The starting design is an antibody Fv modelled against a DUF402 domain-containing protein from Halobacteria. All structures and binding changes here come from computation, with none measured in the laboratory.

Target: MTDRDGETLAVEREISAGGTYDALGTPRAAGDIAHTKFREGRWWYPTTYRSADGEHKGTYVNICTPVELFPDTVRYVDLHVDVIKYPDGTVERVDDDELDAAVEAGNLPEALAEKARSVAASIERAI

Starting design: VH: QVQLVQSGAEVKKPGSSVKVSCKVSGGTSTNYHINWVRQAPGQGLEWMGRISSSSGITNYAQKFQGRVTITADESTSTAYMELSSLRSEDTAVYYCARRVRLRQLGIWGQGTMVTVSS VL: DIQMTQSPSSLSASVGDRVTITCQASQDIGKNLNWYQHKPGKAPNLLISDASTLQTGVPSRFSGSGSGTHFTFTISSLQPEDIATYYCQHIGYLFITTFGQGTKLEIK

Co-folded model of the target and the binder:
């Protein structure tokens, strides 16, 4: 399910099978709802997972280059570092090792990596 | 290129405490997740606990709750594990390990032998 | 709490044999299971992540499969240097970590 307003795109998906959310480590059940919100020009986008009756199962925030919204697609480059908010409100920043590896491999400029770290730190404090 | 370098072997008496250090070198990240894992002679690997350096969040295995304290000093990129009220069964090799790629312990320190003898 | 049960606890096999070790999780963990090799005097070594992903530099004779609660680790043709203890491991919610009890592998 998709809801678009000029600078914002919300995408909602119903989870069809049980298991575990890889990023969060929390139980996944059929009927859970994933809600992703993109905003034009933002260096991040969140996905919030809830049960069918609205219970929070966690939020995963991807850090990226500024989101570009097109009529048929969303474009951005993943900057590897992410922020997790668990159902109990605990907040953790993850995957800094992947960001560091990308810089060392020459796949990401140091200036861009420093911006990603700054954004991740800001989200870590605010969420 | 990231390496974990642990402090040297220790000999301790029952009832005392030990504090093992784990220095993270070769990286530029201010955020690292350090886990402590031990192996006593004839035993399997036992996870003791973990810390996130940026948030200070810790979680401990039930077996060690109340005896273990894990800390990190961001200014020196060093994590510590302190185990108190030592017993002879705490004789083990203690490892630090960095969590990578979200759910893997991919980088390990060299291990620190701690011997508890009367 | 999630518990990991390995089988067998120990085994002996000949060079060239196919070796199979299993791991059972107490609840559905998807593919979130790793396999480690641990030799005396050395740090544990990650061989396989995410149930089946072979780590860089690990020989192709090692493999893993499974999802949910049942996982299998296989050495297709045992070599002398594969003498070690093997562990399955899960990192779960809040990064709480569980190792299986280990499988000691010896060569006849």
């Amino acid at each position: 399910m998709t809801d678009r307003d000029g600078e914002t795109l919300a995408v909602e998906r119903e989870i069809s099978a049980g298991g575990t959310y890889d990023a969060l480590g929390t139980p996944r059940a059929a009927g859970d709802i994933a809600h992703t919100k993109f905003r034009e020009g933002r260096w991040w986008y969140p996905t919030t997972y809830r049960s069918a009756d609205g219970e929070h199962k966690g939020t995963y925030v991807n850090i990226c280059t500024p989101v570009e919204l097109f009529p048929d697609t969303v474009r951005y480059v993943d900057l590897h570092v992410d922020v997790i908010k668990y159902p109990d409100g605990t907040v953790e920043r993850v995957d800094d090792d992947e960001l560091d590896a990308a810089v060392e491999a020459g796949n990401l400029p140091e200036a861009l990596a420093e911006k990603a770290r700054s954004v991740a730190a800001s989200i870590e404090r605010a969420i | 290129q990231v390496q974990l370098v642990q402090s040297g072997a220790e000999v301790k008496k029952p009832g005392s405490s030990v504090k093992v250090s784990c220095k993270v070198s070769g990286g530029t990240s201010t955020n690292y997740h350090i886990n402590w894992v031990r192996q006593a002679p004839g035993q399997g690997l036992e996870w003791m606990g973990r810390i996130s350096s940026s948030s200070g969040i810790t979680n401990y295995a039930q077996k060690f709750q109340g005896r273990v304290t894990i800390t990190a000093d961001e200014s020196t990129s060093t994590a510590y594990m302190e185990l108190s009220s030592l017993r002879s069964e705490d004789t083990a090799v203690y490892y630090c390990a960095r969590r990578v790629r979200l759910r893997q312990l991919g980088i390990w320190g060299q291990g620190t032998m701690v011997t508890v003898s009367s | 709490d999630i518990q990991m049960t390995q089988s067998p606890s120990s085994l002996s096999a000949s060079v060239g044999d196919r070796v199979t070790i299993t791991c059972q999780a107490s609840q559905d963990i998807g593919k979130n299971l790793n396999w480690y090799q641990h030799k005396p005097g050395k740090a544990p070594n990650l061989l396989i992540s995410d149930a089946s992903t072979l780590q860089t530099g690990v020989p192709s004779r090692f493999s893993g499969s499974g999802s949910g609660t049942h996982f299998t680790f296989t050495i297709s043709s045992l070599q002398p240097e594969d003498i070690a203890t093997y562990y399955c491991q899960h990192i779960g919610y809040l990064f709480i970590t569980t190792f299986g009890q280990g499988t000691k592998l010896e060569i006849k």

Residues are numbered sequentially along each chain, and binder residues are marked heavy or light.

The heavy chain meets a largely acidic surface. Heavy Arg50 forms a salt bridge with target Glu92, in a strand, while heavy Asn31 and Ser54 hydrogen-bond to the helical target residues Asp96 and Glu124, respectively. CDR-H3 reaches target Asp97 and the loop at Asp22 and Ala23. Light Tyr93, Leu94 and Phe95 lie against a patch that includes target Tyr86 and Val94.

## Light L94T

Light Leu94, in CDR-L3, rests against target Tyr86. Carrying L94T, the binder is predicted to bind far worse than the starting design, and no reliable pose emerges. The shorter, more polar threonine probably covers the aromatic ring less well.

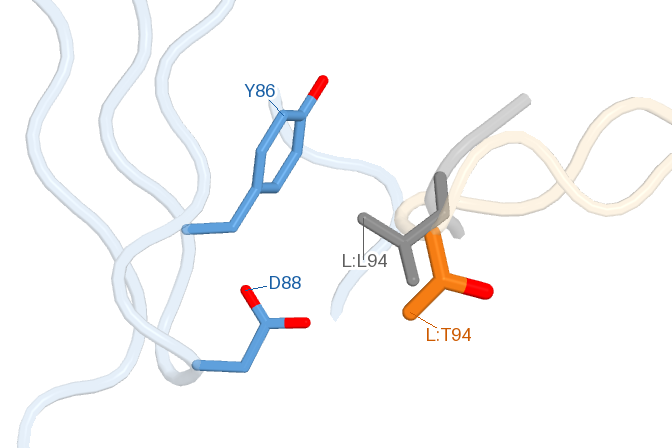
Light L94T near target Tyr86 and Asp88, with the old side chain gray, the new one orange and target residues blue. Here and below, any dashes link polar atoms that lie close in one sampled model; only those that persist from model to model count as bonds in the text.

## Light G30L

Light Gly30, in CDR-L1, has no consistent contact with the target. G30L makes the binder stickier in the model, and this mutant becomes the working design.

The leucine lies against target Gly19, whose lack of a side chain may leave room for it. Heavy Ser55 also gains contact with target Glu92 and hydrogen bonds to Glu124 and the Arg93 backbone. Light Asp28 and heavy Arg103 lose hydrogen bonds to target Thr20 and Ala23, respectively, and heavy Leu102 leaves target Val94. The benefit may therefore combine new packing with a shift in seating.

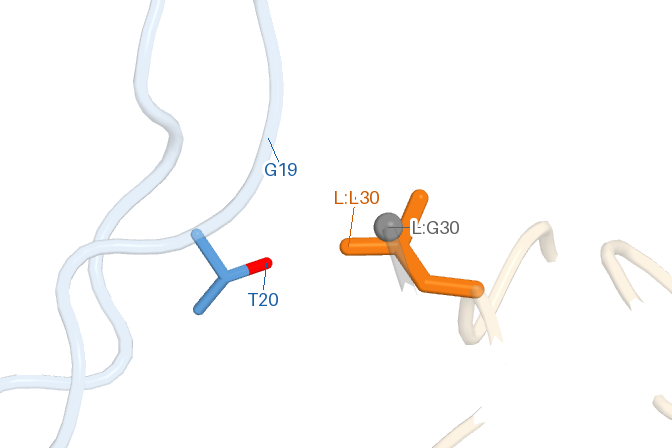
Light G30L near target Gly19 and Thr20.

## Heavy T30R/S54N

Heavy Thr30, in CDR-H1, grazes target Arg93 and Arg117, and heavy Ser54, in CDR-H2, hydrogen-bonds to target Glu124. In silico, T30R/S54N looks like a large downgrade from the working design. No dependable pose is found. An arginine near the target's arginines could be repelled, and asparagine may fit poorly, but the effects cannot be separated.

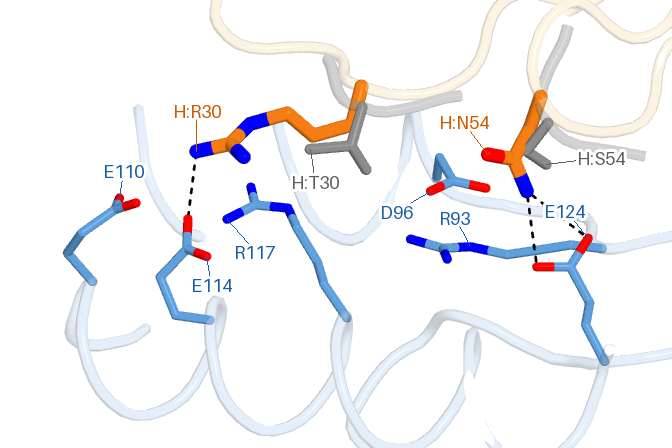
Heavy T30R/S54N with target Arg93, Asp96, Arg117 and Glu124.

## Heavy T30I

T30I alone replaces the threonine that brushes target Arg93 and Arg117. The predicted outcome is a steep decline. Isoleucine only skims Arg93, and heavy Ser55 loses its target contacts, although heavy Arg103 regains its bond to the target Ala23 backbone. A larger side chain without a hydroxyl may unsettle the heavy-chain loops.

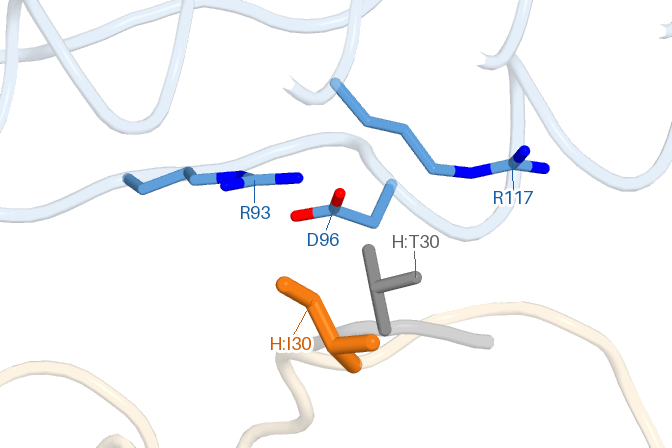
Heavy T30I near target Arg93, Asp96 and Arg117.

## Heavy N31S/S52H

Heavy Asn31 hydrogen-bonds to target Asp96 and the Arg93 backbone, while heavy Ser52 sits against target Glu92. With N31S/S52H, the binder is expected to bind much more weakly than the working design. Its placement is uncertain. Serine may be too short to bridge both partners, or histidine too bulky beside Glu92.

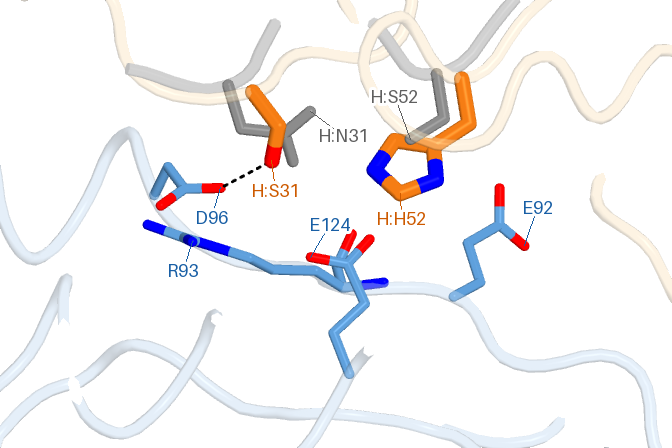
Heavy N31S/S52H with target Glu92, Arg93, Asp96 and Glu124.

## Heavy R50H/S54E

Heavy Arg50 pairs with target Glu92, and heavy Ser54 bonds to target Glu124. R50H/S54E leaves the modelled binder far less sticky, without a settled pose. Histidine is shorter than arginine and mostly neutral, while glutamate would bring negative charge toward Glu124. Either could account for the loss.

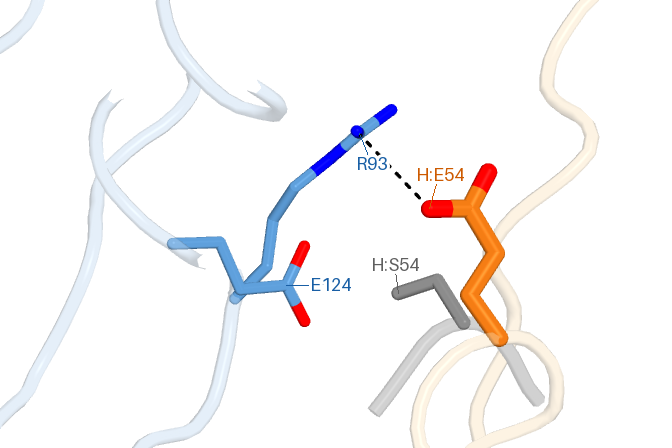
Heavy S54E near target Arg93 and Glu124.

## Heavy S52T

S52T adds a methyl group to the CDR-H2 serine lying against target Glu92. Computationally, this is a major downgrade, and no pose can be trusted. Since threonine retains the hydroxyl, tight space is a plausible cause, which would also fit the earlier histidine mutant.

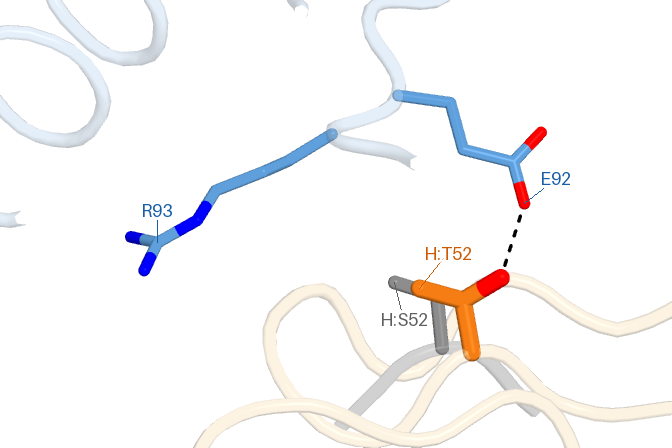
Heavy S52T near target Glu92 and Arg93.

## Heavy S54G/light L94F

These replacements alter the serine bonded to target Glu124 and the leucine against target Tyr86. Predicted binding falls sharply, and the model finds no convincing arrangement. Glycine removes the hydroxyl, and phenylalanine may be the wrong shape beside Tyr86, though neither is tested alone.

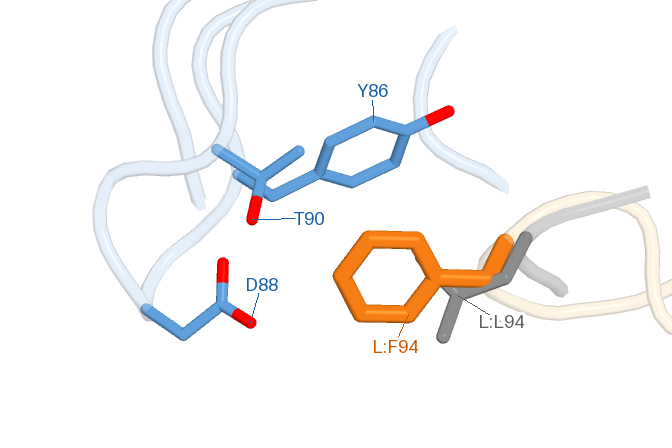
Light L94F near target Tyr86, Asp88 and Thr90.

## Heavy S54D

S54D exchanges the hydroxyl bonded to target Glu124 for a carboxylate. The mutant is predicted to bind far worse than the working design. Aspartate sits close to Glu124, and neighboring heavy Ser55 loses its target contacts, while heavy Arg103 recovers its bond to target Ala23. Trading a hydrogen bond for charge repulsion likely displaces CDR-H2.

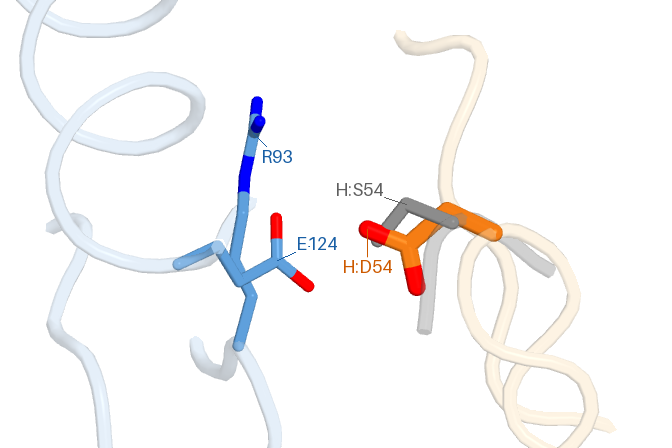
Heavy S54D near target Arg93 and Glu124.

## Heavy S54T/light F95W

Heavy Ser54 bonds to target Glu124, and light Phe95, in CDR-L3, covers target Glu92 and Val94. S54T/F95W makes the binder less sticky in the prediction.

Threonine only grazes target Arg93 and Glu124, and the heavy Ser55 contacts disappear. Tryptophan meets target Ala23 and hydrogen-bonds to Tyr86, while heavy Asn31 and His33 gain bonds to target Val94 and Asp95, respectively. These additions apparently fail to offset the loosened CDR-H2, although each replacement's share is unknown.

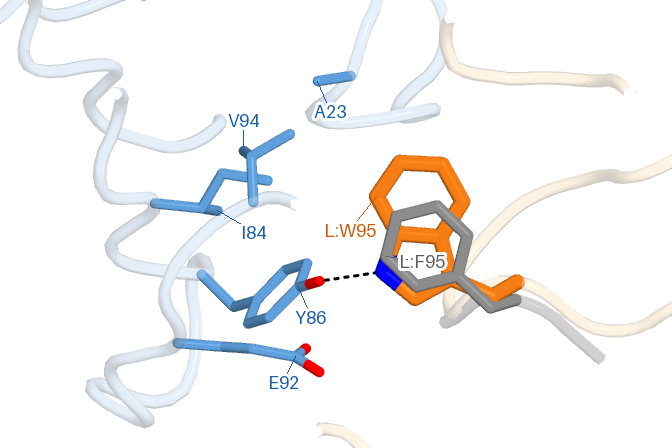
Light F95W with target Ala23, Tyr86, Glu92 and Val94.

## Heavy S29N/light F95M

Heavy Ser29, in CDR-H1, hydrogen-bonds to target Asp100 through both backbone and side chain, and light Phe95 contacts target Glu92 and Val94. In silico, S29N/F95M is a severe downgrade, with no credible pose. Asparagine may disrupt the bonding geometry, or flexible methionine may pack less well than a flat ring.

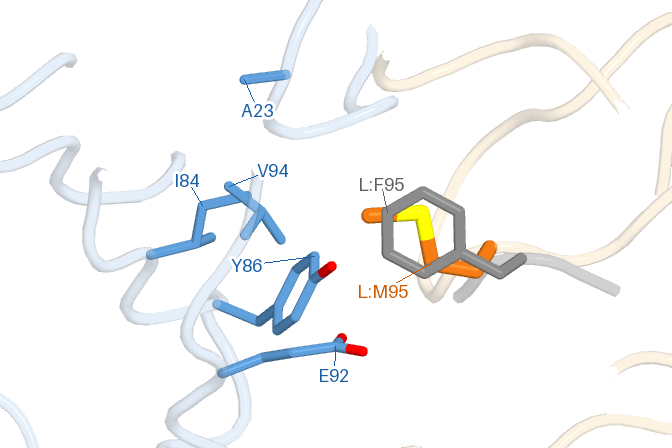
Light F95M with target Ala23, Tyr86, Glu92 and Val94.

## Heavy N31H/Q104A

Heavy Asn31 links target Asp96 and the Arg93 backbone, whereas heavy Gln104, in CDR-H3, makes no lasting target contact. For N31H/Q104A, the computed result is a large decline and an unresolved pose. Losing the amide's bonds is a plausible cause, but alanine could also alter the shape of CDR-H3.

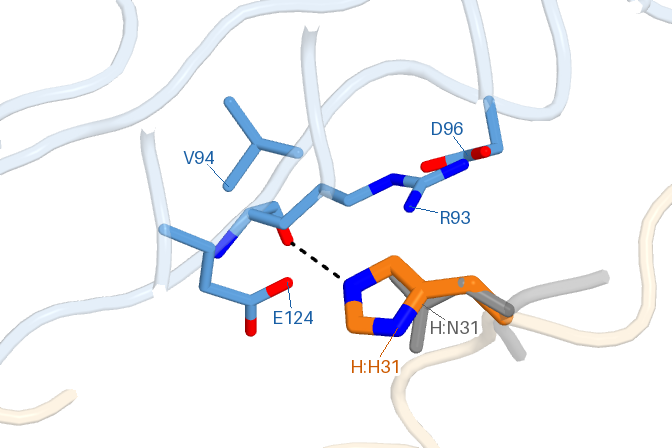
Heavy N31H near target Arg93, Asp96 and Glu124.

## Heavy R101V

Heavy Arg101, in CDR-H3, hydrogen-bonds to target Asp97 through its backbone. Carrying R101V, the binder is expected to bind much worse than the working design, and it has no reliable placement. The backbone contact alone does not explain this. Valine may distort the loop, or the positive charge may matter near target Asp95, Asp97 and Glu98.

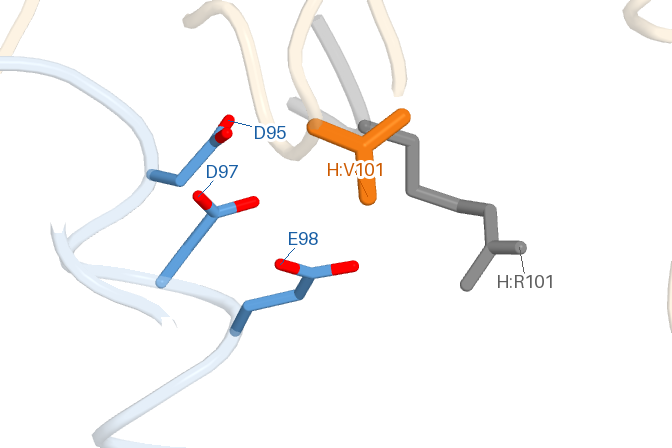
Heavy R101V near target Asp95, Asp97 and Glu98.

## Heavy T30L/S54G

Heavy Thr30 lightly contacts target Arg93 and Arg117, and heavy Ser54 bonds to target Glu124. T30L/S54G renders the modelled binder far less sticky, with no well-defined pose. Both positions lose a small hydroxyl-bearing side chain, and either loss could contribute.

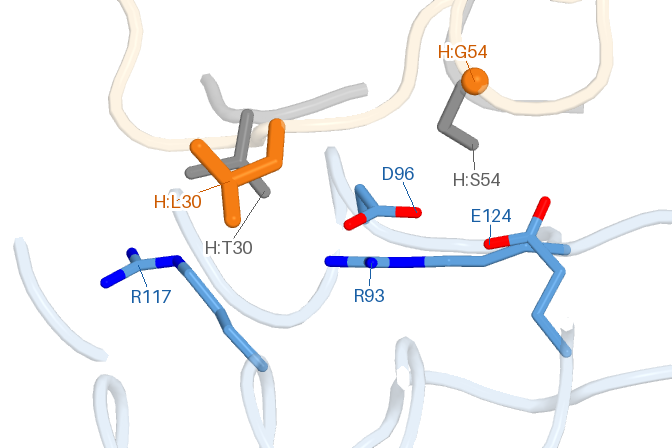
Heavy T30L/S54G laid onto the earlier design's pose, with target Arg93, Asp96, Arg117 and Glu124.

## Heavy H33Y

Heavy His33, in CDR-H1, lies against target Glu92 and hydrogen-bonds to the Arg93 backbone. Assessed computationally, H33Y looks like a large downgrade. No trustworthy pose results, possibly because the longer tyrosine crowds the target strand.

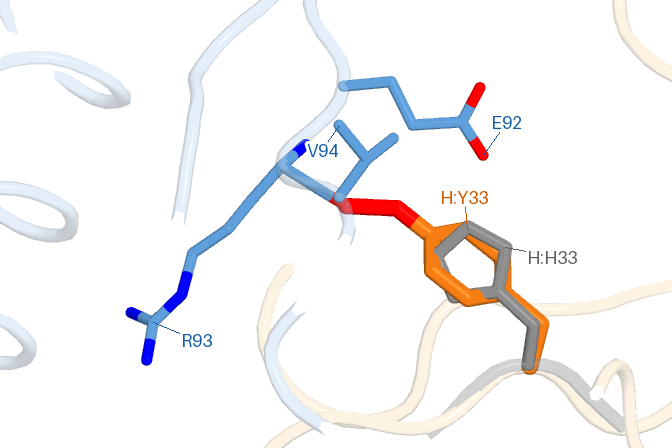
Heavy H33Y near target Glu92, Arg93 and Val94.

## Heavy T28S/H33D

Heavy Thr28, in CDR-H1, hydrogen-bonds to target Asp100 and Arg117, while heavy His33 contacts target Glu92 and the Arg93 backbone. The predicted outcome of T28S/H33D is an improvement, and this mutant becomes the working design.

Serine preserves threonine's bonds. Aspartate gives up the histidine's contacts and places like charge near target Glu92, so the contacts do not explain the gain. Smaller side chains may let CDR-H1 settle better, but neither replacement can be credited alone.

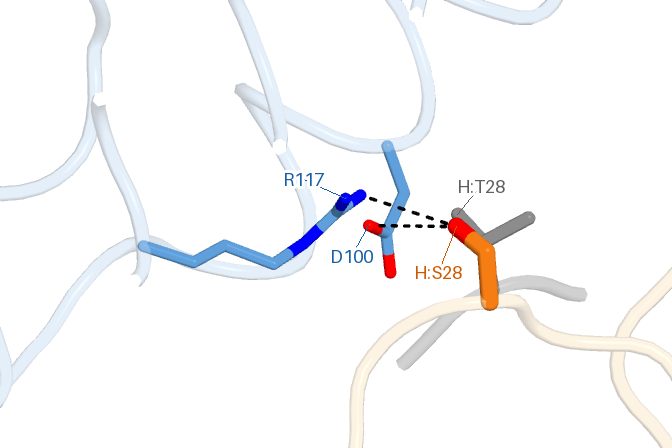
Heavy T28S near target Asp100 and Arg117.

## Final design and target preferences

The best design carries light G30L and heavy T28S/H33D. It is predicted to bind far better than the starting design, with a confidently modelled interface.

Final design: VH: QVQLVQSGAEVKKPGSSVKVSCKVSGGSSTNYDINWVRQAPGQGLEWMGRISSSSGITNYAQKFQGRVTITADESTSTAYMELSSLRSEDTAVYYCARRVRLRQLGIWGQGTMVTVSS VL: DIQMTQSPSSLSASVGDRVTITCQASQDILKNLNWYQHKPGKAPNLLISDASTLQTGVPSRFSGSGSGTHFTFTISSLQPEDIATYYCQHIGYLFITTFGQGTKLEIK

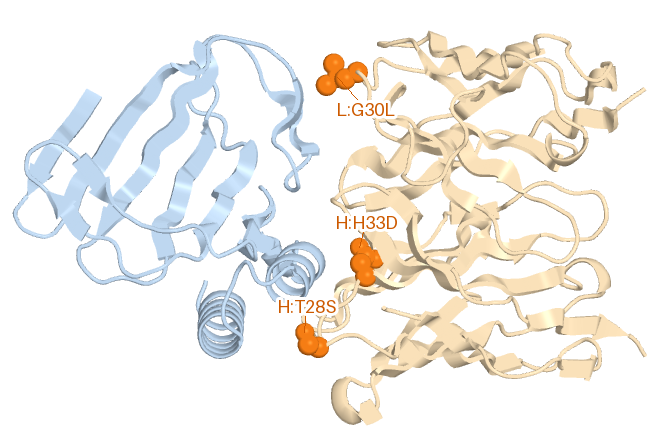
The final complex, with the target pale blue, the binder pale orange and side chains that differ from the start as orange spheres.

The predictions favor compact polar side chains along the target's acidic helices and the strand at Glu92 and Arg93. Heavy Ser28, Ser29 and Asn31 bond to target Asp100, Arg117 and Asp96, with Ser29 now facing Asp96. Heavy Ser54 and Ser55 engage target Glu124, and heavy Ser52 fits beside target Glu92. They also favor retaining heavy Thr30 and the positive charges of heavy Arg50, paired with target Glu92, and heavy Arg101, near target Asp97.

On the light chain, the model favors hydrophobic packing: Leu30 against target Gly19, Tyr93 and Leu94 against target Tyr86, and Phe95 against target Val94. Preferences at heavy 29, 31 and 50 and light 95 rest only on double mutants.

The predictions argue against added bulk at heavy 30, 33 and 52, an acid at heavy 54, valine at heavy 101 and threonine at light 94. Like charge is not always prohibitive, since heavy Asp33 is accommodated near target Glu92, at least alongside heavy T28S.